# A helical minibinder on a DUF736 protein

The surface covered by the binder joins the target's N-terminal strand, a strand bearing a tryptophan, and neighbouring loops rich in leucine and arginine. The target is a DUF736 domain-containing protein from Ktedonobacteria, and the 71-residue minibinder meets it mainly with two helices.

Target: MIIGNFKKTKKGYEGTIETLLFTAEAVIEPINSRSGKAPDFRVLTAAGREMGVAWKQSSENTGKAYLSVAIEDPSVSLRNCFLHKTDTGDYVLTWNRARRKSKAKSTQPDSGQEF

Starting binder: GMDDEEEEFIRQIERQMRRSARNTGISSRTLRRWWRRFEADFAEDFSPESQQELEQIYQEVMREIEARESS

All structures and binding outcomes here come from computed interfaces, not from measurement. Each mutant is built on the reference, the best design up to that point.

## 1. E5A, Q12M, D41W, D45Y

The E5A/Q12M/D41W/D45Y mutant is predicted to bind far more weakly than the starting design. It has no reliable pose, but the substitutions remove useful chemistry: binder E5 and D45 pair with target R100 and K105, and binder Q12 hydrogen-bonds to target R79, N80 and W95.

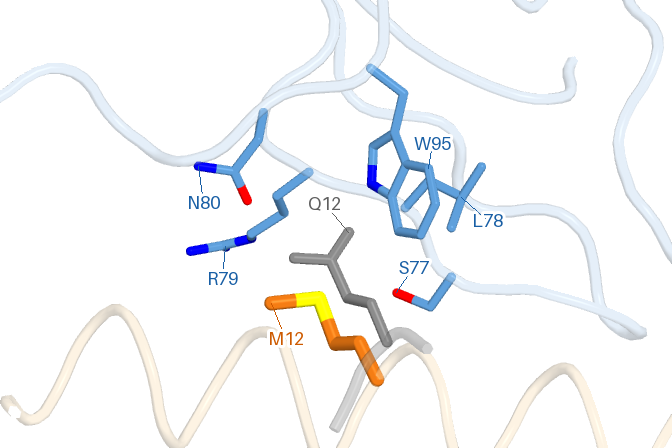
Q12M overlaid on the earlier pose near target R79, N80 and W95, with the old side chain gray, the new one orange and target residues blue. Here and below, any dashes link polar atoms that lie close in one sampled model; a bond that most other predictions lack is treated as absent in the text.

## 2. E6T, F9L, Q16N, F42H

Relative to the reference, E6T, F9L, Q16N and F42H greatly weaken the predicted association. The mutant cannot be placed with confidence. Binder F9 lies against target N80, W95, N96 and R97, a span leucine may cover poorly, though any of the substitutions could be responsible.

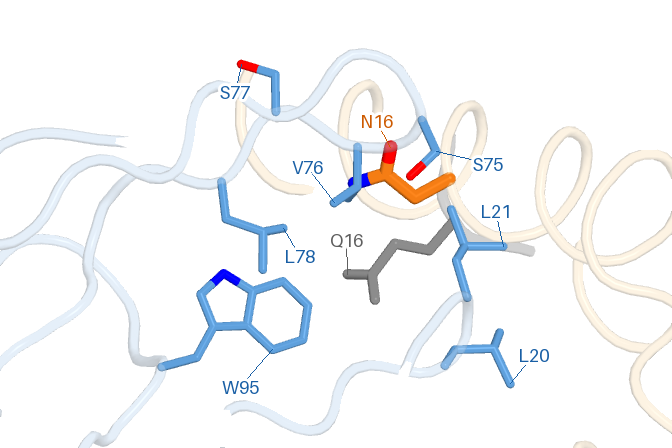
Q16N overlaid on the earlier pose near target V76, L78 and W95.

## 3. F9H, I13F, I26T, F38V

Were the binder to take on F9H, I13F, I26T and F38V, a large loss of binding would be expected. The pose becomes uncertain. Helix 1 presents both F9 and I13 to target W95, so a more polar ring beside a bulkier one may fit badly. Threonine also offers less nonpolar surface to target L20 and L21 than the binder's loop residue I26.

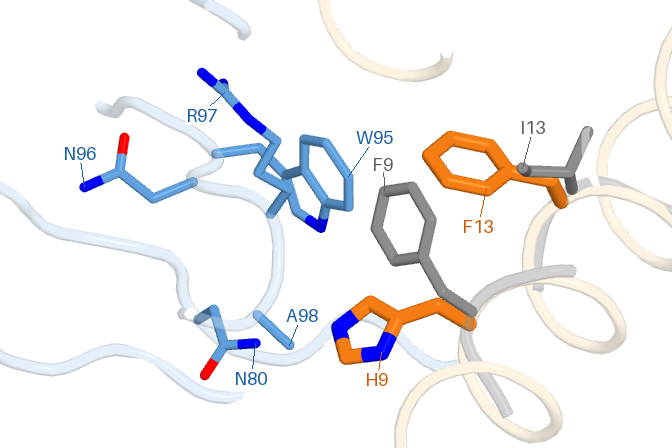
F9H and I13F beside target N80, W95 and R97.

## 4. E6P, Q16A, D41T, F42L

The E6P/Q16A/D41T/F42L mutant is a much weaker binder in the prediction, with no dependable pose. Proline may disturb helix 1 where it meets target R97, and alanine has little reach toward target V76 and L78, which binder Q16 touches.

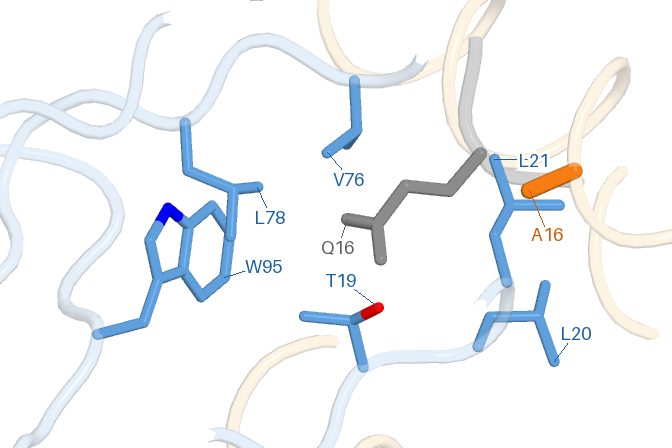
Q16A near target V76 and L78.

## 5. E8D, Q16L, F42N

Together, E8D, Q16L and F42N strengthen the modelled association. Binder position 16 trades target V76 and L78 for L20, L21 and W95, plausible partners for leucine. Binder D8 forms a salt bridge with target R79, where E8 had no steady contact. In helix 2, N42 only grazes target M1, against which F38 now rests. Credit cannot be divided, and all three substitutions enter the reference.

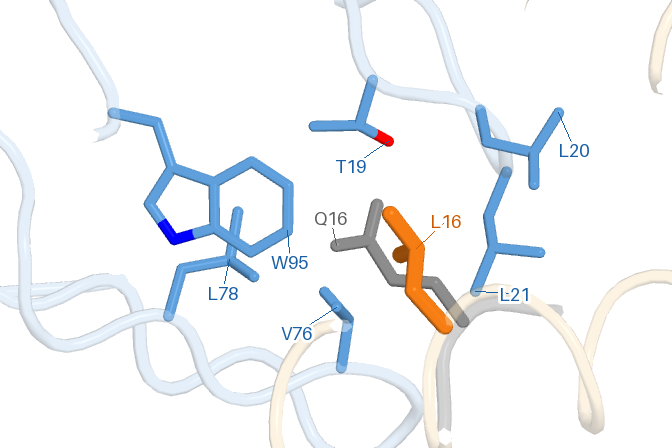
Q16L among target L20, L21 and W95.

## 6. E6D

With E6D, the expected result is a loss of binding. The shorter acid keeps the salt bridge to target R97, while distant binder L31 loses target L20. A shift of the whole binder is possible, but the local contacts do not explain the decline.

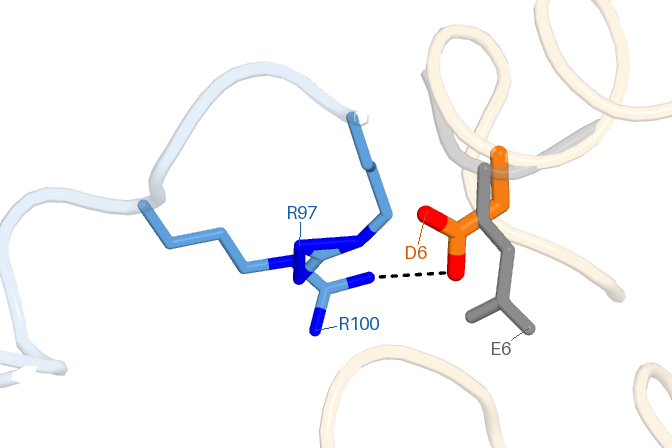
E6D near target R97 and R100.

## 7. E5H, I13M, N42D

The E5H/I13M/N42D mutant is predicted to be far weaker than the reference, and its placement is unresolved. Binder E5 and N42 make only glancing contacts, but the substitutions remove an acid near target R99 and R100 and lengthen the side chain facing target W95. Either might matter.

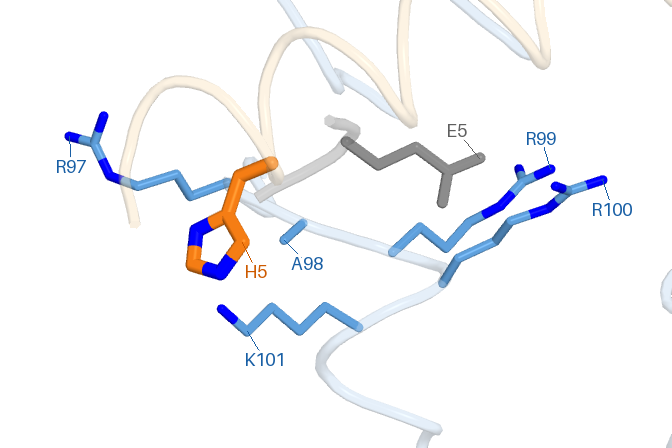
E5H beside target A98, R99 and R100.

## 8. Q12L

Q12L alone sharply weakens the computed association and leaves no credible pose. The amide of binder Q12 hydrogen-bonds to the backbone of target R79 and to N80 and W95. Leucine could still touch target L78 but can make none of these bonds, which suggests that they anchor helix 1.

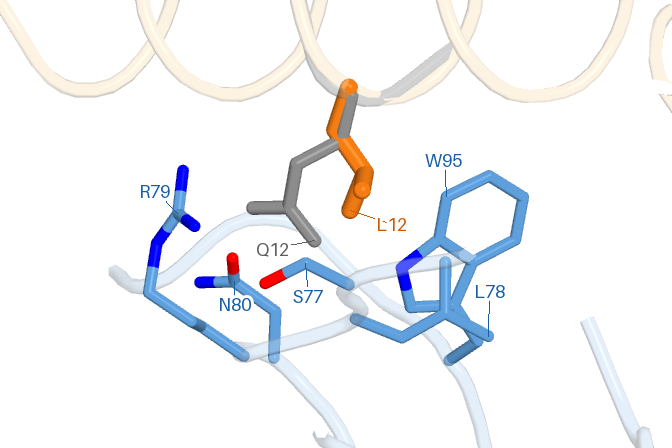
Q12L overlaid on the earlier pose near target L78, R79, N80 and W95.

## 9. L16Q, R19T, D41V, F46L

Were the binder to adopt L16Q, R19T, D41V and F46L, predicted binding would fall steeply. No trustworthy pose emerges. Glutamine returns a polar group to the patch of target L20, L21 and W95, and binder R19, which bonds to the backbone of target S75, is replaced. Their separate effects are unknown.

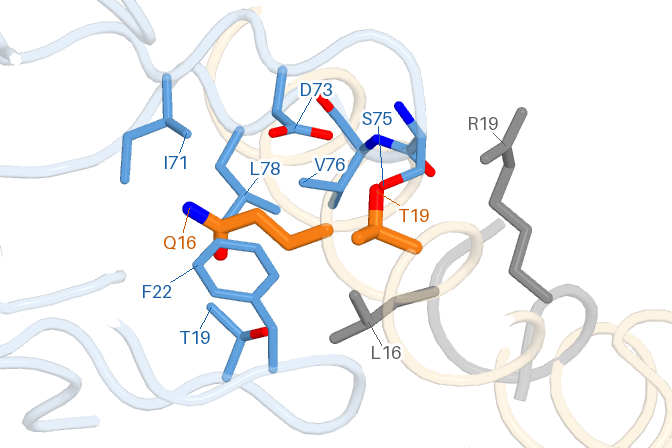
L16Q and R19T overlaid on the earlier pose near target S75, V76 and L78.

## 10. G1E

The G1E mutant is about equal to the reference in predicted binding. Neither residue at the binder's N-terminus touches the target steadily, so the added charge apparently goes unused. The reference keeps glycine.

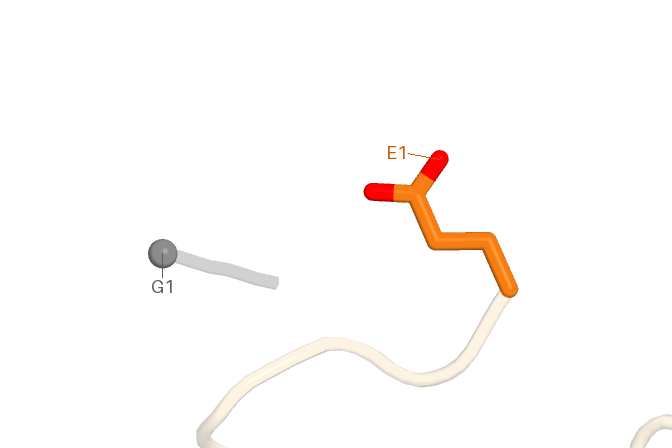
G1E with the old binder overlaid on the new pose, and no target residue near enough to draw.

## 11. M2N

Relative to the reference, M2N weakens the modelled association. Binder M2, in helix 1, has no lasting target contact, and asparagine merely brushes target R97. These contacts leave the loss unexplained.

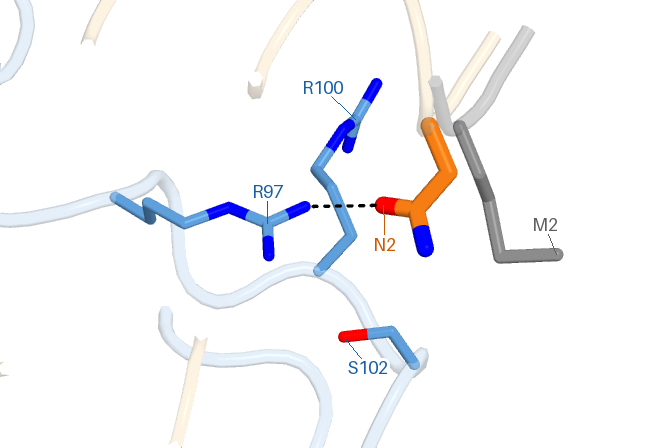
M2N near target R97 and R100.

## 12. G1V, E5F, L16E

Taking on G1V, E5F and L16E is expected to cost the binder heavily. Its V1 stays clear of the target, F5 lies against target A98 and R100, and F9 loses target N80. Binder E16 sits among target L21, L78 and W95. A carboxylate in such nonpolar surroundings is a likely liability, although it is not tested alone.

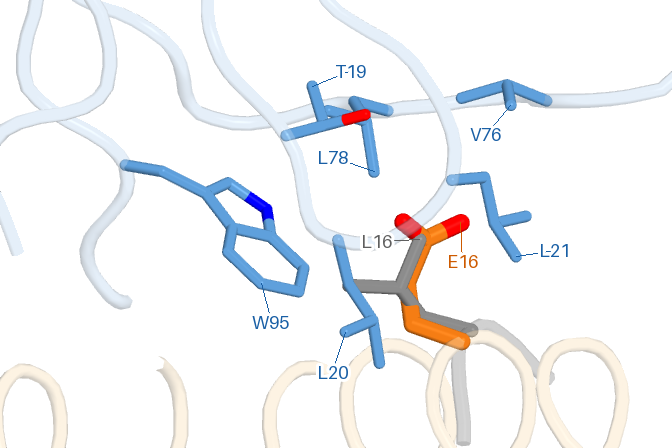
L16E among target L21, L78 and W95.

## 13. E5Q, D8E, L31K, D45T

The E5Q/D8E/L31K/D45T mutant is a far weaker binder by prediction and lacks a settled pose. Lysine puts a charge where binder L31 meets target L20, and D8E alters the reach of the acid paired with target R79. Removing the acids at binder positions 5 and 45 may also suit the basic loop around target R97 poorly.

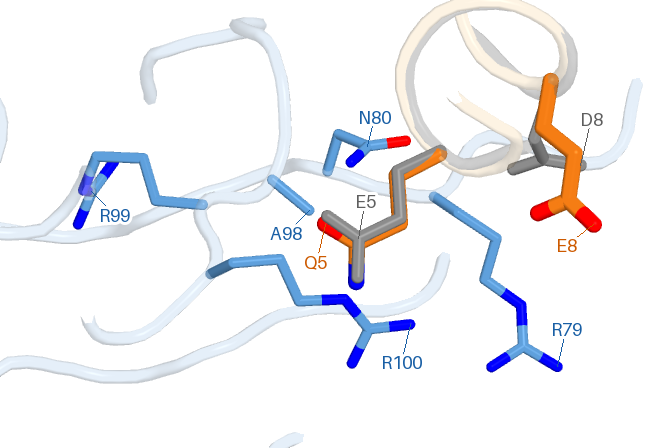
E5Q and D8E near target R79, A98 and R100.

## 14. F38M, N42S, F46I

F38M, N42S and F46I markedly weaken the computed association, leaving the pose in doubt. Binder N42 and F46 scarcely touch the target, whereas F38 rests on target M1. Losing that ring could matter, as could changed packing within the binder.

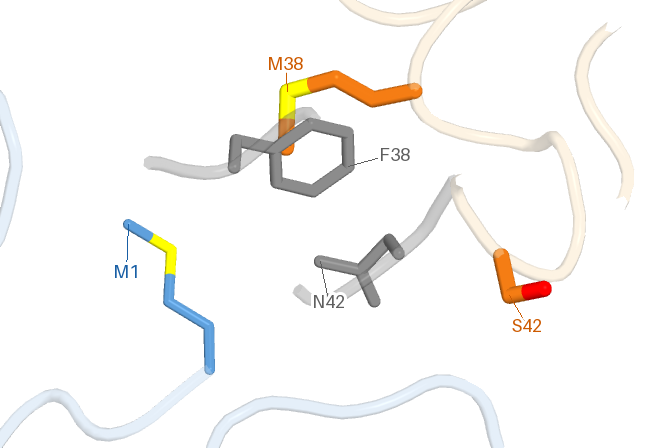
F38M and N42S overlaid on the earlier pose beside target M1.

## 15. I13A

Were the binder to take on I13A, the predicted result would be improved binding. Alanine still touches target W95, and binder W34 regains a contact with that ring which it had in the starting design. Binder L16 exchanges target L20 for L78. The smaller side chain probably lets its neighbours settle around the tryptophan. I13A joins the reference.

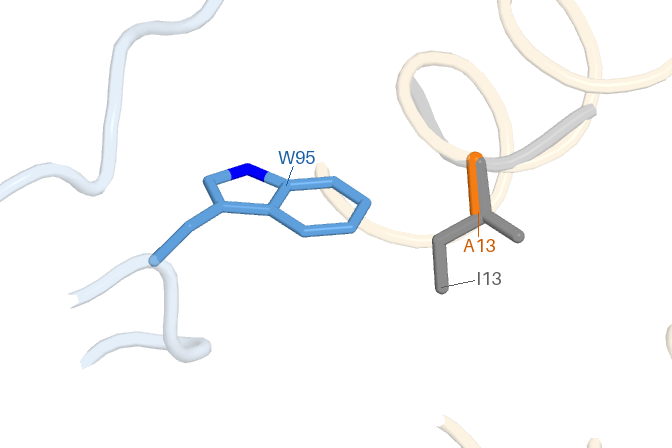
I13A beside target W95.

## 16. R19A, I26V, R37T, F46L

The R19A/I26V/R37T/F46L mutant is predicted to bind more strongly than the reference. Binder A19 and T37 still touch target L21 and M1 respectively, but give up the arginines' hydrogen bonds to the backbone of target S75 and I2. Binder V26 only skims target L20, L46 keeps the contact with target R97, and N23 gains a hydrogen bond to the backbone of target L21. Shedding positive charge may help against this basic target, though no substitution is isolated. All four are carried forward.

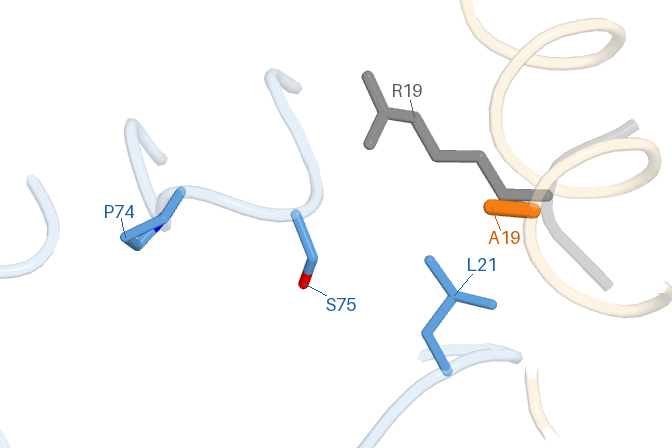
R19A near target L21 and S75.

## 17. M2L, L16F, L46V

Relative to the reference, M2L, L16F and L46V greatly weaken the predicted association. Binder F16 keeps leucine's partners, target L21, V76, L78 and W95, and adds T19. Binder L2 reaches target R100, while V46 nearly loses target R97. Crowding by the ring or the shorter reach of valine might outweigh the added contacts.

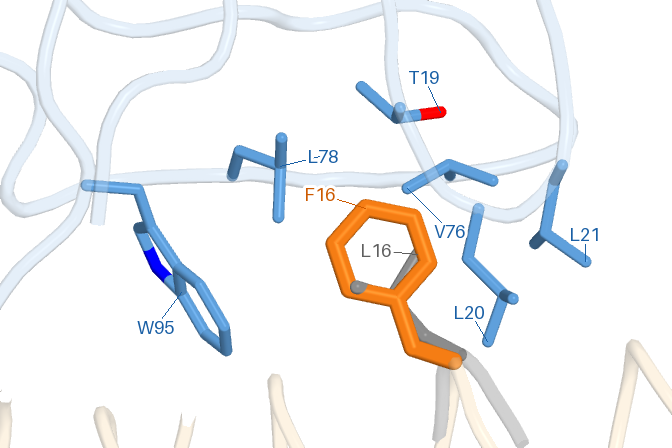
L16F among target T19, L21, V76, L78 and W95.

## What the target asks of a binder

The best design is mutant 16, which carries E8D, I13A, Q16L, R19A, I26V, R37T, F42N and F46L. It has a confidently modelled interface and is predicted to bind far better than the start.

Final binder: GMDDEEEDFIRQAERLMRASARNTGVSSRTLRRWWRTFEADNAEDLSPESQQELEQIYQEVMREIEARESS

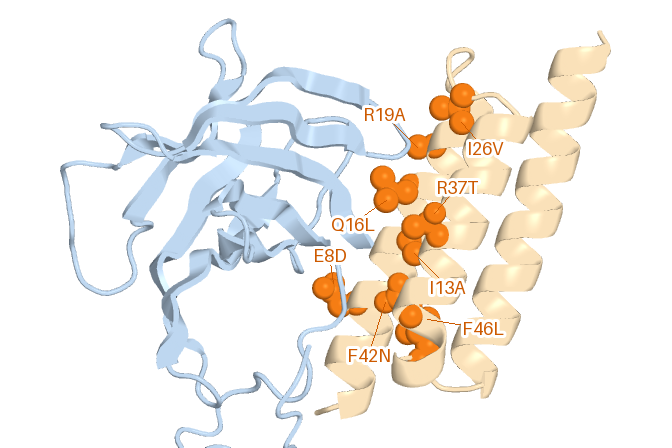
The final complex, with the target pale blue, the binder pale orange and side chains that differ from the start as orange spheres.

The predictions favor a close fit around target W95, made by binder F9, A13, L16, W34 and F38. Single substitutions support alanine over isoleucine at binder position 13, and glutamine, with its hydrogen bonds to target R79, N80 and W95, over leucine at 12. At binder position 16 the favored residue is a medium-sized hydrophobe, leucine, although every comparison there involves other substitutions.

Around this centre, the favored design covers target M1 and L20 with helix 2, notably W34, F38 and L31. It meets target R97 with the acids E5 and E6, with L46 and with the backbone of D45. Glutamate is preferred to aspartate at binder position 6.

The predictions argue against removing the amide of binder Q12 and, less firmly, against shrinking F9, enlarging position 13, or placing charge or an aromatic ring at 16. Additional contacts alone do not ensure better predicted binding.